The target was an FAD-binding FR-type domain-containing protein from Bacteria, and the sequence used may be a single domain of it. Domains of this family hold the flavin cofactor FAD in many electron-transferring enzymes. Everything below, structures and outcomes alike, was computed; nothing was measured in an assay, and whether any of these designs really binds is unknown.

Target sequence: MPEMARVLENRRESPWTHTLFFDREVKCAPGQFMMVWLPRLGEKPFTLSYPNAITVKRAGPFTEQLAALEPGDPIGLRGPLGRGYPLMRRPALIGGGVGIAELRLLALASEKPIFVLGGRTAEEILFHEEFRKLGPVHVATEDGSLGAQGLVTSLLPVQAPAYAVCGPERMMAACLDLLPPERTYLAIERYMKCAVGLCGQCTCSGWRVCVDGPVFPGTWVREMEDFGRRRRAKSGRWEPV

The starting design was a 64-residue minibinder, the first parent against which replacements were compared.

Starting design: MIKGIESFEDLLEEMLAMYLLEKAGVDSEDAEDIVKEYMKSDNPEIKKVYQEVYDITKKIYEEL

Predicted complex (target, then binder):
């Protein structure tokens, strides 16, 4: 059952992306998620970008409502849930679009991280100025407005003892093809209902993303036939990623 | 803005469905009839659960 918190701040990160701060700090491992409840709209999973915030890209009715929340508005929180990233020393953090925000807590917990960030435009390269204070930042934008023009994979491989990947699933699949799977961890996103391993709606190739993940080792992910190809929609129908 | 909550009963039905999903994995599409039974049952075990969810819902409703 969710616990209610109040929005403290709605910070616009880009035309489509907001960081929502709430009045509850969550003690979690980087990569763990919260089920966020909006009364009458249901629950959806979000990885924390701050101990008391989520970062949301507008993509449908639920995220549009989240992006419209004002200070003082109620927000329901259930979690932390899932398994976060393992202990990683000097990782390369590879993020695409709003997935960059899902790496922020890991970045703060890492010693000497390296950042490899991708997006369509400069506006999608979240937190890159903050990250430059932590370690080297490499950027690729499809329109060339920041960093190199191209996909994030054009910056790979980068030399690091470990890798964390978070972003659009097709981007993550392409990254995995270029990285050593035994030292790579990927954050898989799936539609969730219960988020406690009972209903099976989050399943990816036999794994329950909500309890077995959402962070998986690359050696597991490369054996997932669904990963990078297809997922279940809310209706239960297959759709391409 | 969460201004679309029209009645306490609507919120209570949602909270009961969320309880069933979290505790038993009951899909929301299958929950409607079960939720209605929880609201009307004479079974002491079901009444106990109903009252617990009712009390949580009341606190939330008053905060909204």
């Amino acid at each position: 059952m969710p616990e209610m918190a109040r929005v403290l701040e709605n910070r616009r990160e880009s035309p489509w992306t907001h960081t929502l701060f709430f009045d509850r700090e969550v003690k979690c491992a980087p990569g763990q998620f919260m089920m966020v409840w909006l009364p009458r709209l249901g629950e959806k999973p979000f990885t924390l970008s701050y101990p008391n915030a989520i970062t949301v890209k507008r993509a449908g009715p639920f995220t549009e409502q989240l992006a419209a929340l004002e200070p003082g508005d109620p927000i329901g929180l259930r979690g932390p849930l899932g398994r976060g990233y393992p202990l990683m020393r000097r990782p390369a953090l590879i993020g695409g679009g709003v997935g960059i925000a899902e790496l922020r807590l890991l970045a703060l917990a890492s010693e000497k991280p390296i950042f490899v960030l991708g997006g369509r435009t400069a506006e999608e390269i979240l937190f890159h100025e903050e990250f430059r204070k932590l370690g080297p930042v490499h950027v690729a934008t499809e329109d060339g407005s920041l960093g190199a023009q191209g996909l994030v994979t054009s910056l790979l491989p980068v030399q690091a003892p470990a890798y964390a990947v978070c972003g659009p699933e097709r981007m993550m699949a392409a990254c995995l093809d270029l990285l050593p799977p035994e030292r790579t961890y990927l954050a898989i996103e799936r539609y969730m209902k219960c988020a406690v391993g009972l209903c099976g709606q989050c399943t990816c190739s036999g794994w329950r993303v909500c309890v077995d993940g959402p962070v998986f080792p690359g050696t597991w992910v490369r054996e997932m036939e669904d990963f990078g190809r297809r997922r279940r929609a809310k209706s239960g129908r297959w759709e391409p990623v | 803005m969460i201004k679309g909550i029209e009645s306490f009963e609507d919120l209570l039905e949602e909270m009961l469905a969320m309880y069933l999903l979290e505790k038993a994995g009951v899909d929301s599409e299958d929950a409607e009839d079960i939720v209605k039974e929880y609201m009307k049952s004479d079974n002491p075990e079901i009444k106990k659960v109903y009252q617990e969810v009712y009390d949580i819902t009341k606190k939330i409703y008053e905060e909204l």

In the modelled complex, the first helix of the binder supplied most of the interface. Its L11, E14, M15 and M18 lay against the target's W37, a strand residue at the center of the contact. E14 also hydrogen-bonded to W37 and to the backbone of the target's R40. Further along the helix, E22 formed a salt bridge with the target's R78 and a hydrogen bond to the backbone of the target's M1, while L21 met K193 and C194. D27, in the loop that follows, paired with K193. At the binder's start, I2 and I5 covered the target's P39. At its other end, I60 rested on M4 and W37, E63 made a backbone hydrogen bond to R6, and L64 lay against P74.

The first design carried K23I. K23 sits on the first helix, where the parent's lysine only grazed the target's L198. K23I was predicted to render the binder far less potent at binding the target, so the parent was kept. The model gave no dependable placement for I23. So slight a contact does not explain so large a predicted loss, and the cause remains open.

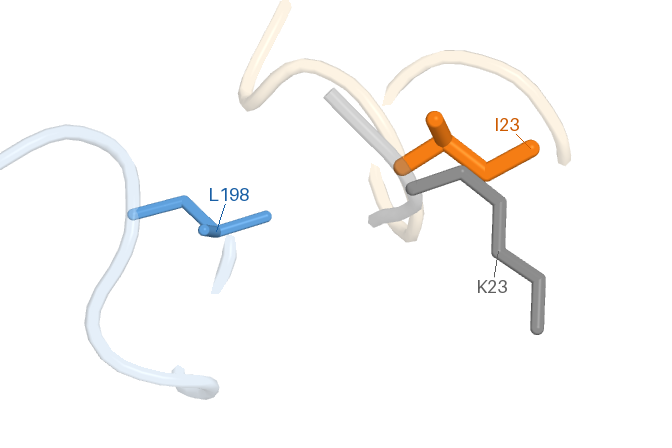
Close-up of K23I, with the old side chain in gray, the new one in orange and the target's L198 in blue. Each close-up shows one of several predicted models, with close polar atoms joined by dashes; the description keeps to bonds found in a majority of the models.

The next design combined E14L and M15L, neighbors on the first helix. E14 held W37 and the backbone of R40 through hydrogen bonds and also lay against P39; M15 covered the target's M1 and W37. The pair was predicted to leave the hold of the binder on the target, versus the parent, much looser, and the parent stood. Neither leucine could be placed with confidence. Leucine cannot make the hydrogen bonds of E14, which may have mattered, but the pair does not separate the two positions.

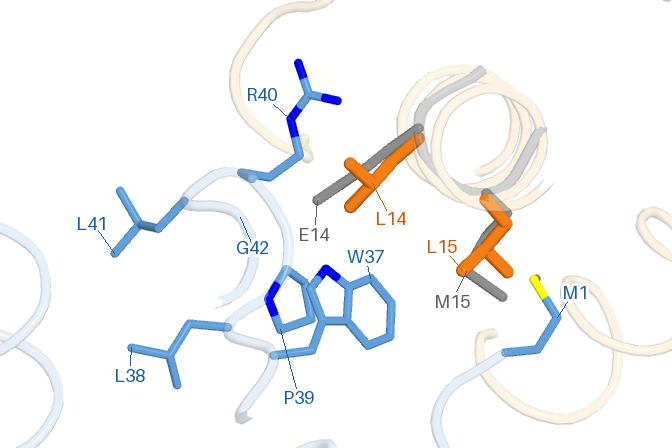
Close-up of E14L and M15L, laid onto the earlier design's pose, with the target's M1, W37, P39 and R40 among the residues drawn.

I2L and E14L came together in the following design. I2, in the loop at the binder's start, lay against the target's P39, and E14 had the W37 and R40 contacts already described. My guess, from the prediction, is that I2L with E14L weakened binding greatly; neither was carried forward. No reliable pose was obtained for L2 or L14. I2L is a modest change between two greasy side chains, so the lost carboxylate at position 14 is the likelier cause, though this design could not prove it.

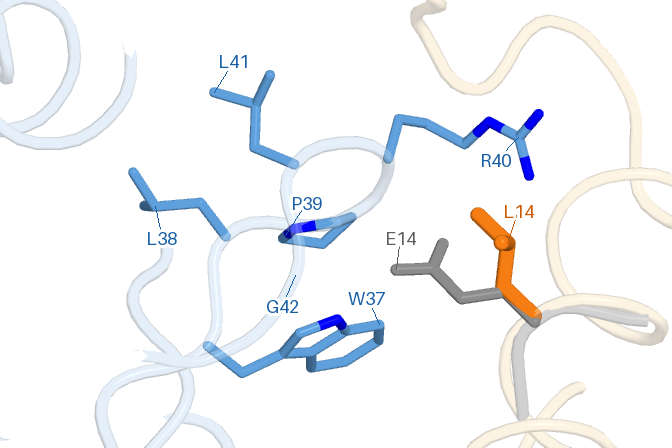
Close-up of E14L, laid onto the earlier design's pose, with the target's W37, P39 and R40 among the residues drawn.

Another design joined L11P to L21H, both on the first helix. L11 lay against the target's W37, and L21 against K193 and C194. Together they were predicted to render the binder far less potent at binding the target, and the parent was retained. The positions of P11 and H21 were both uncertain in the model. Proline tends to break helices, which probably hurt a helix that carries so much of the interface, but the part played by L21H is unknown.

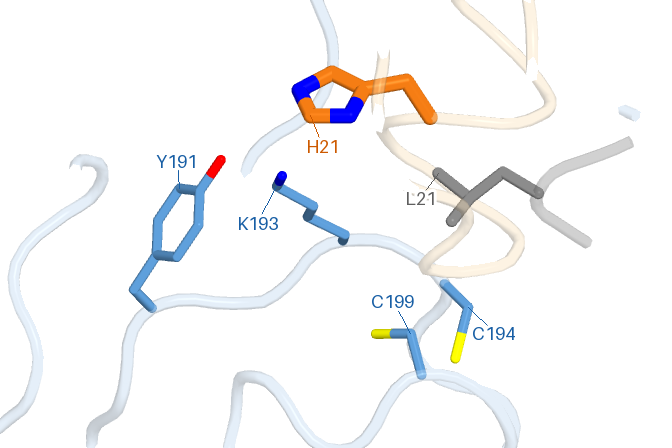
Close-up of L21H, laid onto the earlier design's pose, with the target's Y191, K193, C194 and C199 drawn.

I2S and E22W were then tried together. I2 covered P39, while E22 made the salt bridge with R78 and the hydrogen bond to the backbone of the target's M1. The two replacements were predicted to leave the hold of the binder on the target, versus the parent, far looser, so the parent was unchanged. Neither new side chain settled into a pose that could be trusted. Serine is small and polar where isoleucine had met a proline, and tryptophan cannot form a salt bridge with arginine; either loss could have contributed.

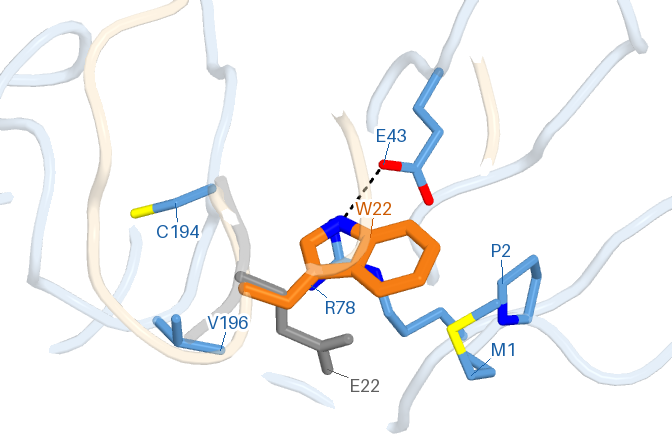
Close-up of E22W, with the target's M1, P2, E43 and R78 among the residues drawn.

M15E stood alone in its design. M15, on the first helix, lay against the target's M1 and W37, both largely nonpolar. My guess, from the prediction, is that M15E weakened binding by a wide margin, and the parent remained in place. The modelled position of E15 was not dependable. The likely reason is that a charged side chain was a poor match for the greasy surface that methionine had covered.

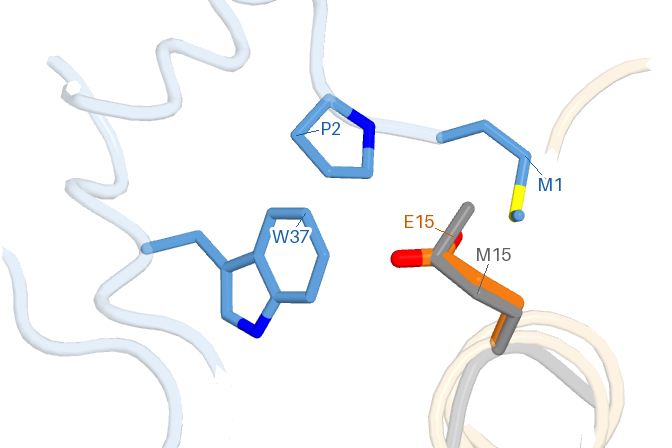
Close-up of M15E, laid onto the earlier design's pose, with the target's M1, P2 and W37 drawn.

In the next design, M1F was paired with D27Q. The binder's own M1 only brushed the target's Q65, L69 and D73, while D27 made a salt bridge with K193. The pair was predicted to render the binder less potent at binding the target, and it was not adopted. F1 kept only a faint touch on D73, and Q27 held K193 by a hydrogen bond. Exchanging a salt bridge for an uncharged hydrogen bond may account for part of the loss, though M1F could also have contributed.

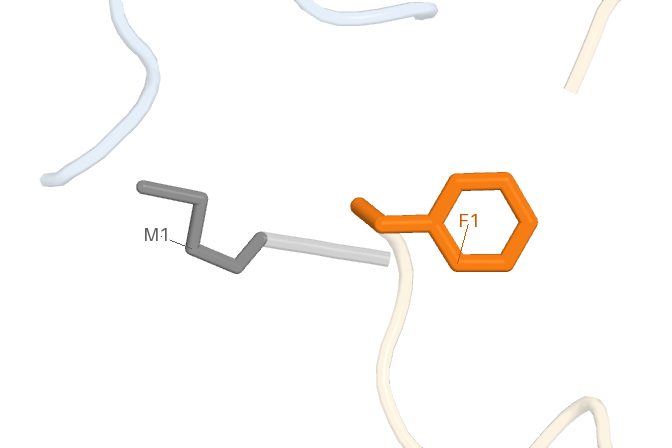
Close-up of M1F, with the old binder laid onto the new pose and no target residue close enough to be drawn.

I5L and D10E followed as a pair. I5, in the opening loop, lay against P39 and R40, and D10, at the start of the first helix, just reached R40. These replacements were predicted to leave the hold of the binder on the target about as it was in the parent, which was kept. L5 lost its steady contact with the target, and E10 still just reached R40. Meanwhile the binder's L64 gained contact with P39, which may have offset the loss at position 5.

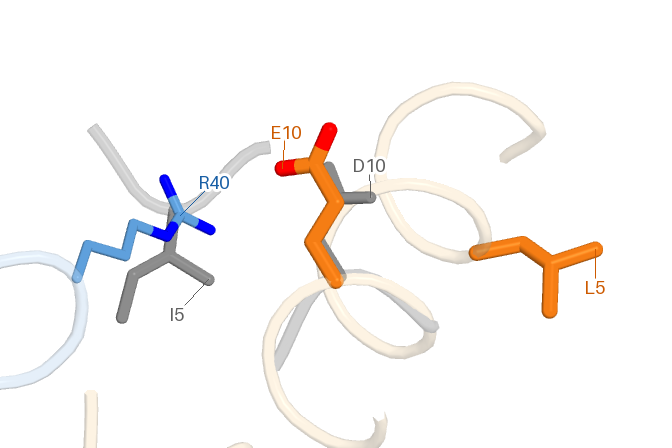
Close-up of I5L and D10E, with the old binder laid onto the new pose and the target's R40 drawn.

L11A was combined with E63Q. L11 lay against W37 from the first helix, and E63, on the third, made a hydrogen bond to R6 through its backbone. My guess, from the prediction, is that L11A with E63Q weakened binding severely; the parent carried on. The model could place neither A11 nor Q63 reliably. Alanine is much smaller than leucine and would cover less of W37, a plausible cause, but E63Q was not tested apart from it.

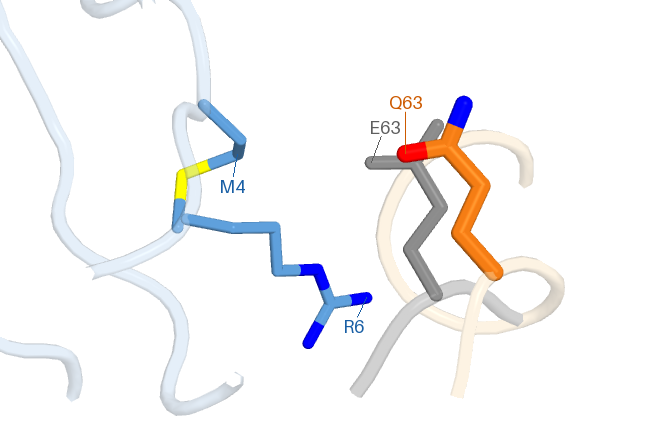
Close-up of E63Q, laid onto the earlier design's pose, with the target's M4 and R6 drawn.

Position 11 changed again in a design with L11Q and K23L. The parent's L11 lay against W37, and its K23 only grazed L198. The pair was predicted to render the binder far less potent at binding the target, leaving the parent in place. The poses of Q11 and L23 were both in doubt. A polar glutamine probably suited the aromatic face of W37 less well than leucine, but the share due to K23L cannot be told.

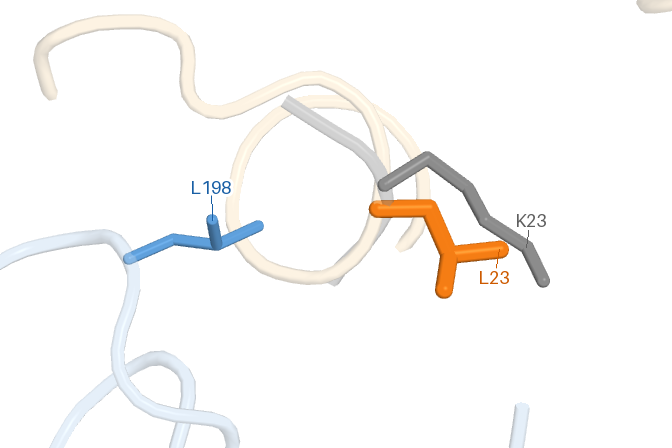
Close-up of K23L, laid onto the earlier design's pose, with the target's L198 drawn.

E22Q and A24K were introduced together on the first helix. E22 bridged to R78 and hydrogen-bonded to the backbone of the target's M1; A24 just met L198. The replacements were predicted to leave the hold of the binder on the target, versus the parent, tighter, and this design became the new parent. Q22 gave up the salt bridge but kept the M1 bond and the contact with R78, and it added a hydrogen bond to the target's E43. K24 still only touched L198. An uncharged amide probably sits more easily than a carboxylate beside the acidic E43, though the gain belongs to the pair.

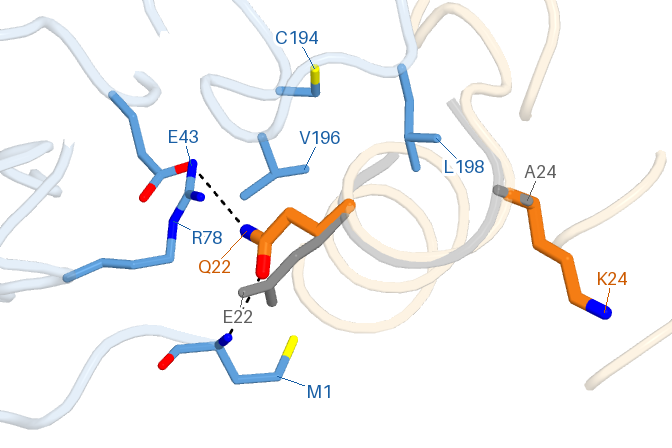
Close-up of E22Q and A24K, with the target's M1, E43, R78 and L198 among the residues drawn.

E6D and E14Y were next placed on that parent. E6, in the opening loop, had no steady contact with the target, while E14 kept its hydrogen bonds to W37 and the backbone of R40 and lay against P39. My guess, from the prediction, is that E6D with E14Y weakened binding drastically, and neither was kept. D6 and Y14 both lacked a credible pose. Tyrosine is bulkier than glutamate and carries no negative charge, so it probably could not replace E14's contacts.

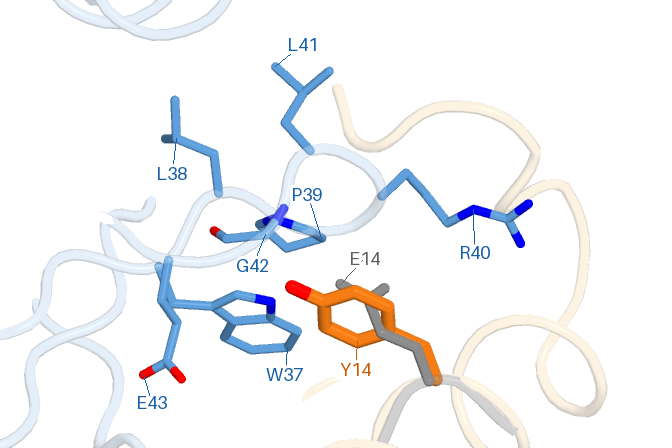
Close-up of E14Y, laid onto the earlier design's pose, with the target's W37, P39, R40 and E43 among the residues drawn.

E6Q came with E14D in the next design. E6 again had no steady partner, and E14 had the same contacts as before. The pair was predicted to render the binder far less potent at binding the target, and the parent was unaltered. No firm position emerged for Q6 or D14. Aspartate keeps the negative charge but is one carbon shorter, so reach may matter at position 14 as well as charge; E6Q clouds that reading.

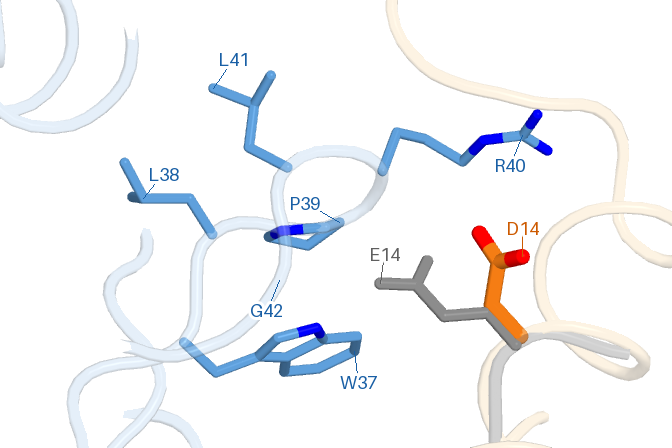
Close-up of E14D, laid onto the earlier design's pose, with the target's W37, P39 and R40 among the residues drawn.

E14F was tested by itself, against the same glutamate contacts with W37, P39 and R40. It was predicted to leave the hold of the binder on the target, versus the parent, far looser, and was dropped. The model was unsure where F14 would lie. Here the loss could be assigned to position 14 alone: phenylalanine is large and greasy but cannot make the hydrogen bonds that glutamate made.

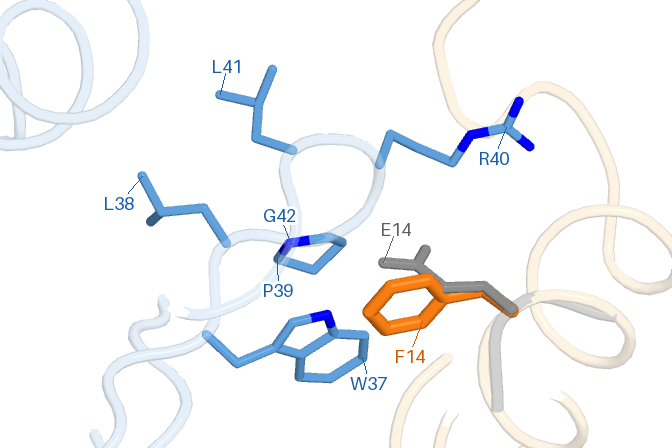
Close-up of E14F, laid onto the earlier design's pose, with the target's W37, P39 and R40 among the residues drawn.

D10V was joined with E62K. D10 just reached the target's R40, and E62, on the third helix, had no steady contact. My guess, from the prediction, is that D10V with E62K strengthened binding, and both passed into the new parent. V10 now lay against R40, K62 still had no steady partner, and L64 gained contact with P39. The added nonpolar contact may have helped, but the two replacements were not separated.

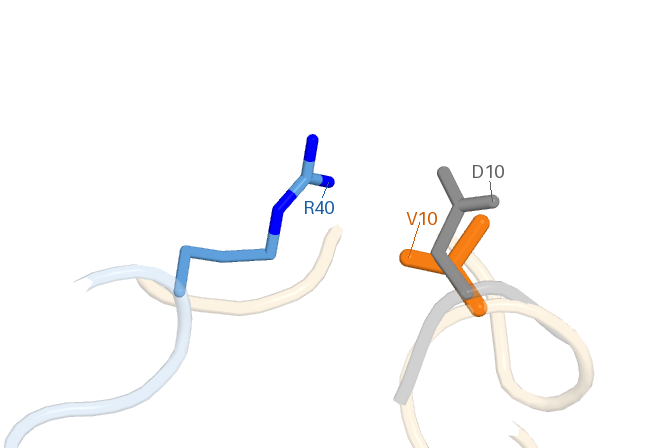
Close-up of D10V, with the target's R40 drawn.

L64F was a single replacement at the binder's last residue, where leucine lay against P39 and P74. It was predicted to render the binder more potent at binding the target, and it was carried forward. F64 kept both prolines and also reached M4 and W37. Elsewhere, I2 gained L38, E6 formed a salt bridge with R40, and I56 met the target's M1, while Y19 and Q22 gave up their contacts with that M1. The larger aromatic ring probably covered more of this nonpolar patch.

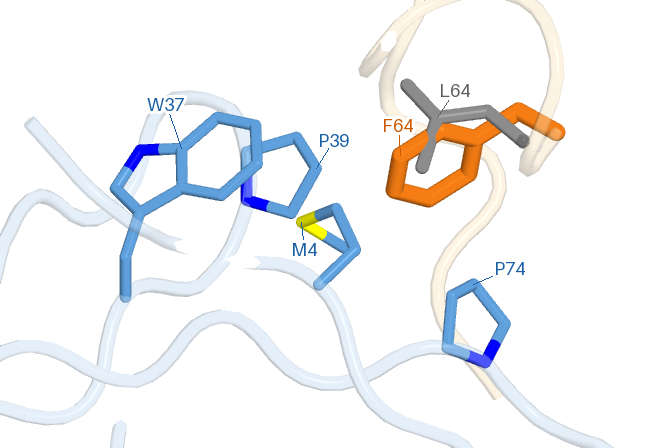
Close-up of L64F, with the target's M4, W37, P39 and P74 drawn.

M1H and V10D were then combined. The binder's M1 only brushed Q65 and A68, and V10 no longer had a steady contact in this parent. The pair was predicted to leave the hold of the binder on the target, versus the parent, looser, and the parent was kept. Neither H1 nor D10 found a steady partner. I2 lost L69, E6 lost its salt bridge with R40, and M15 lost P2; these losses may explain the result, but not which replacement caused them.

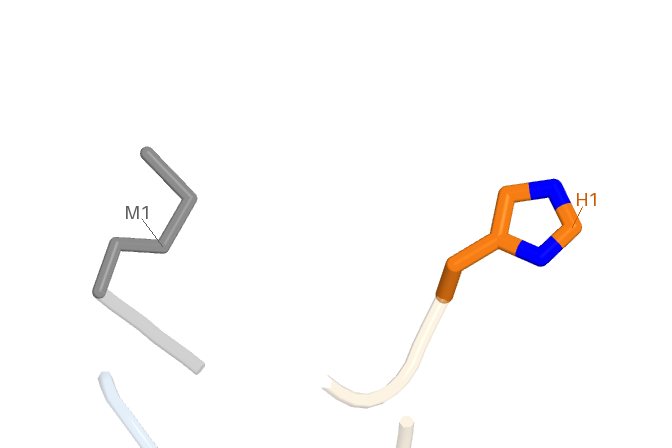
Close-up of M1H, with the old binder laid onto the new pose and no target residue close enough to be drawn.

E14A and F64I were paired in the following design. E14 still bonded to W37 and the backbone of R40, and F64 covered M4, W37, P39 and P74. My guess, from the prediction, is that E14A with F64I weakened binding very strongly, so the parent held. Neither A14 nor I64 had a pose worth relying on. Alanine cannot make glutamate's hydrogen bonds, and isoleucine lacks the aromatic ring of phenylalanine, so both may have cost something.

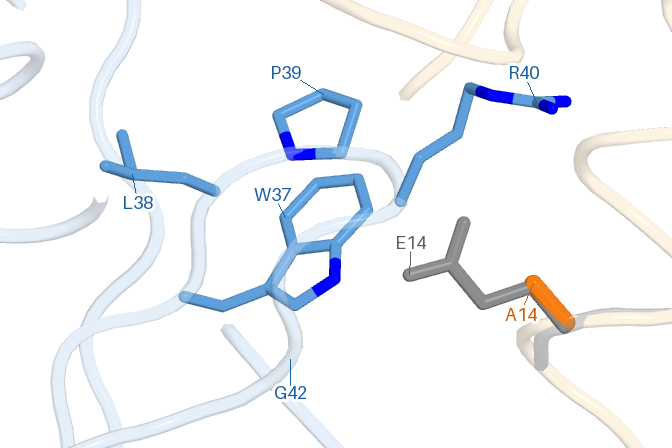
Close-up of E14A, laid onto the earlier design's pose, with the target's W37, P39 and R40 among the residues drawn.

The best design overall was therefore the parent completed by L64F, which also carried D10V, E22Q, A24K and E62K. It was predicted to bind far better than the starting design, with a confidently modelled interface.

Final design: MIKGIESFEVLLEEMLAMYLLQKKGVDSEDAEDIVKEYMKSDNPEIKKVYQEVYDITKKIYKEF

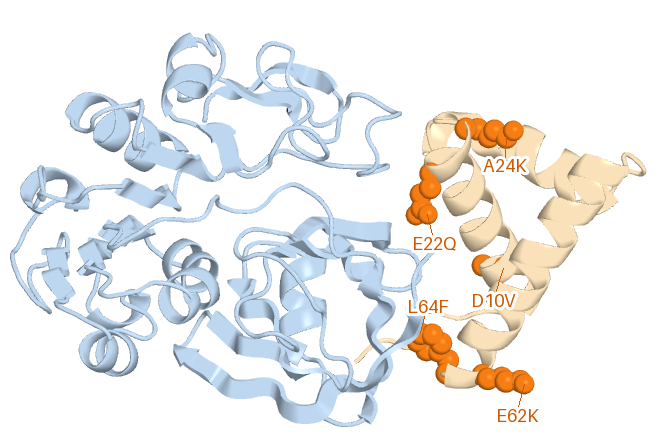
The whole final complex, with the target in pale blue, the binder in pale orange and the side chains that differ from the start as orange spheres.

Taken together, the predictions favor a binder whose first helix covers the target's W37 with nonpolar side chains at positions 11, 15 and 18 and places a glutamate at 14. No substitute at 14 held up, whether greasy, aromatic, small or the shorter aspartate, although only phenylalanine was tested alone. At 15, a charge should be avoided. At 11, proline, alanine and glutamine all accompanied large predicted losses, each alongside another change, so leucine is the safer choice. At 22, a glutamine that can reach E43, R78 and the backbone of the target's M1 looks favorable, though it arrived with A24K, and tryptophan fared badly alongside I2S. An acid at 27 suits K193, with the doubt that D27Q was tested only beside M1F. At the binder's end, a large aromatic side chain at 64 suits the patch formed by M4, W37, P39 and P74, the clearest gain from a single replacement. Nonpolar residues at 2 and 5 fit around P39, but the evidence there is weaker. K23 is best left alone, even though its contacts do not show why.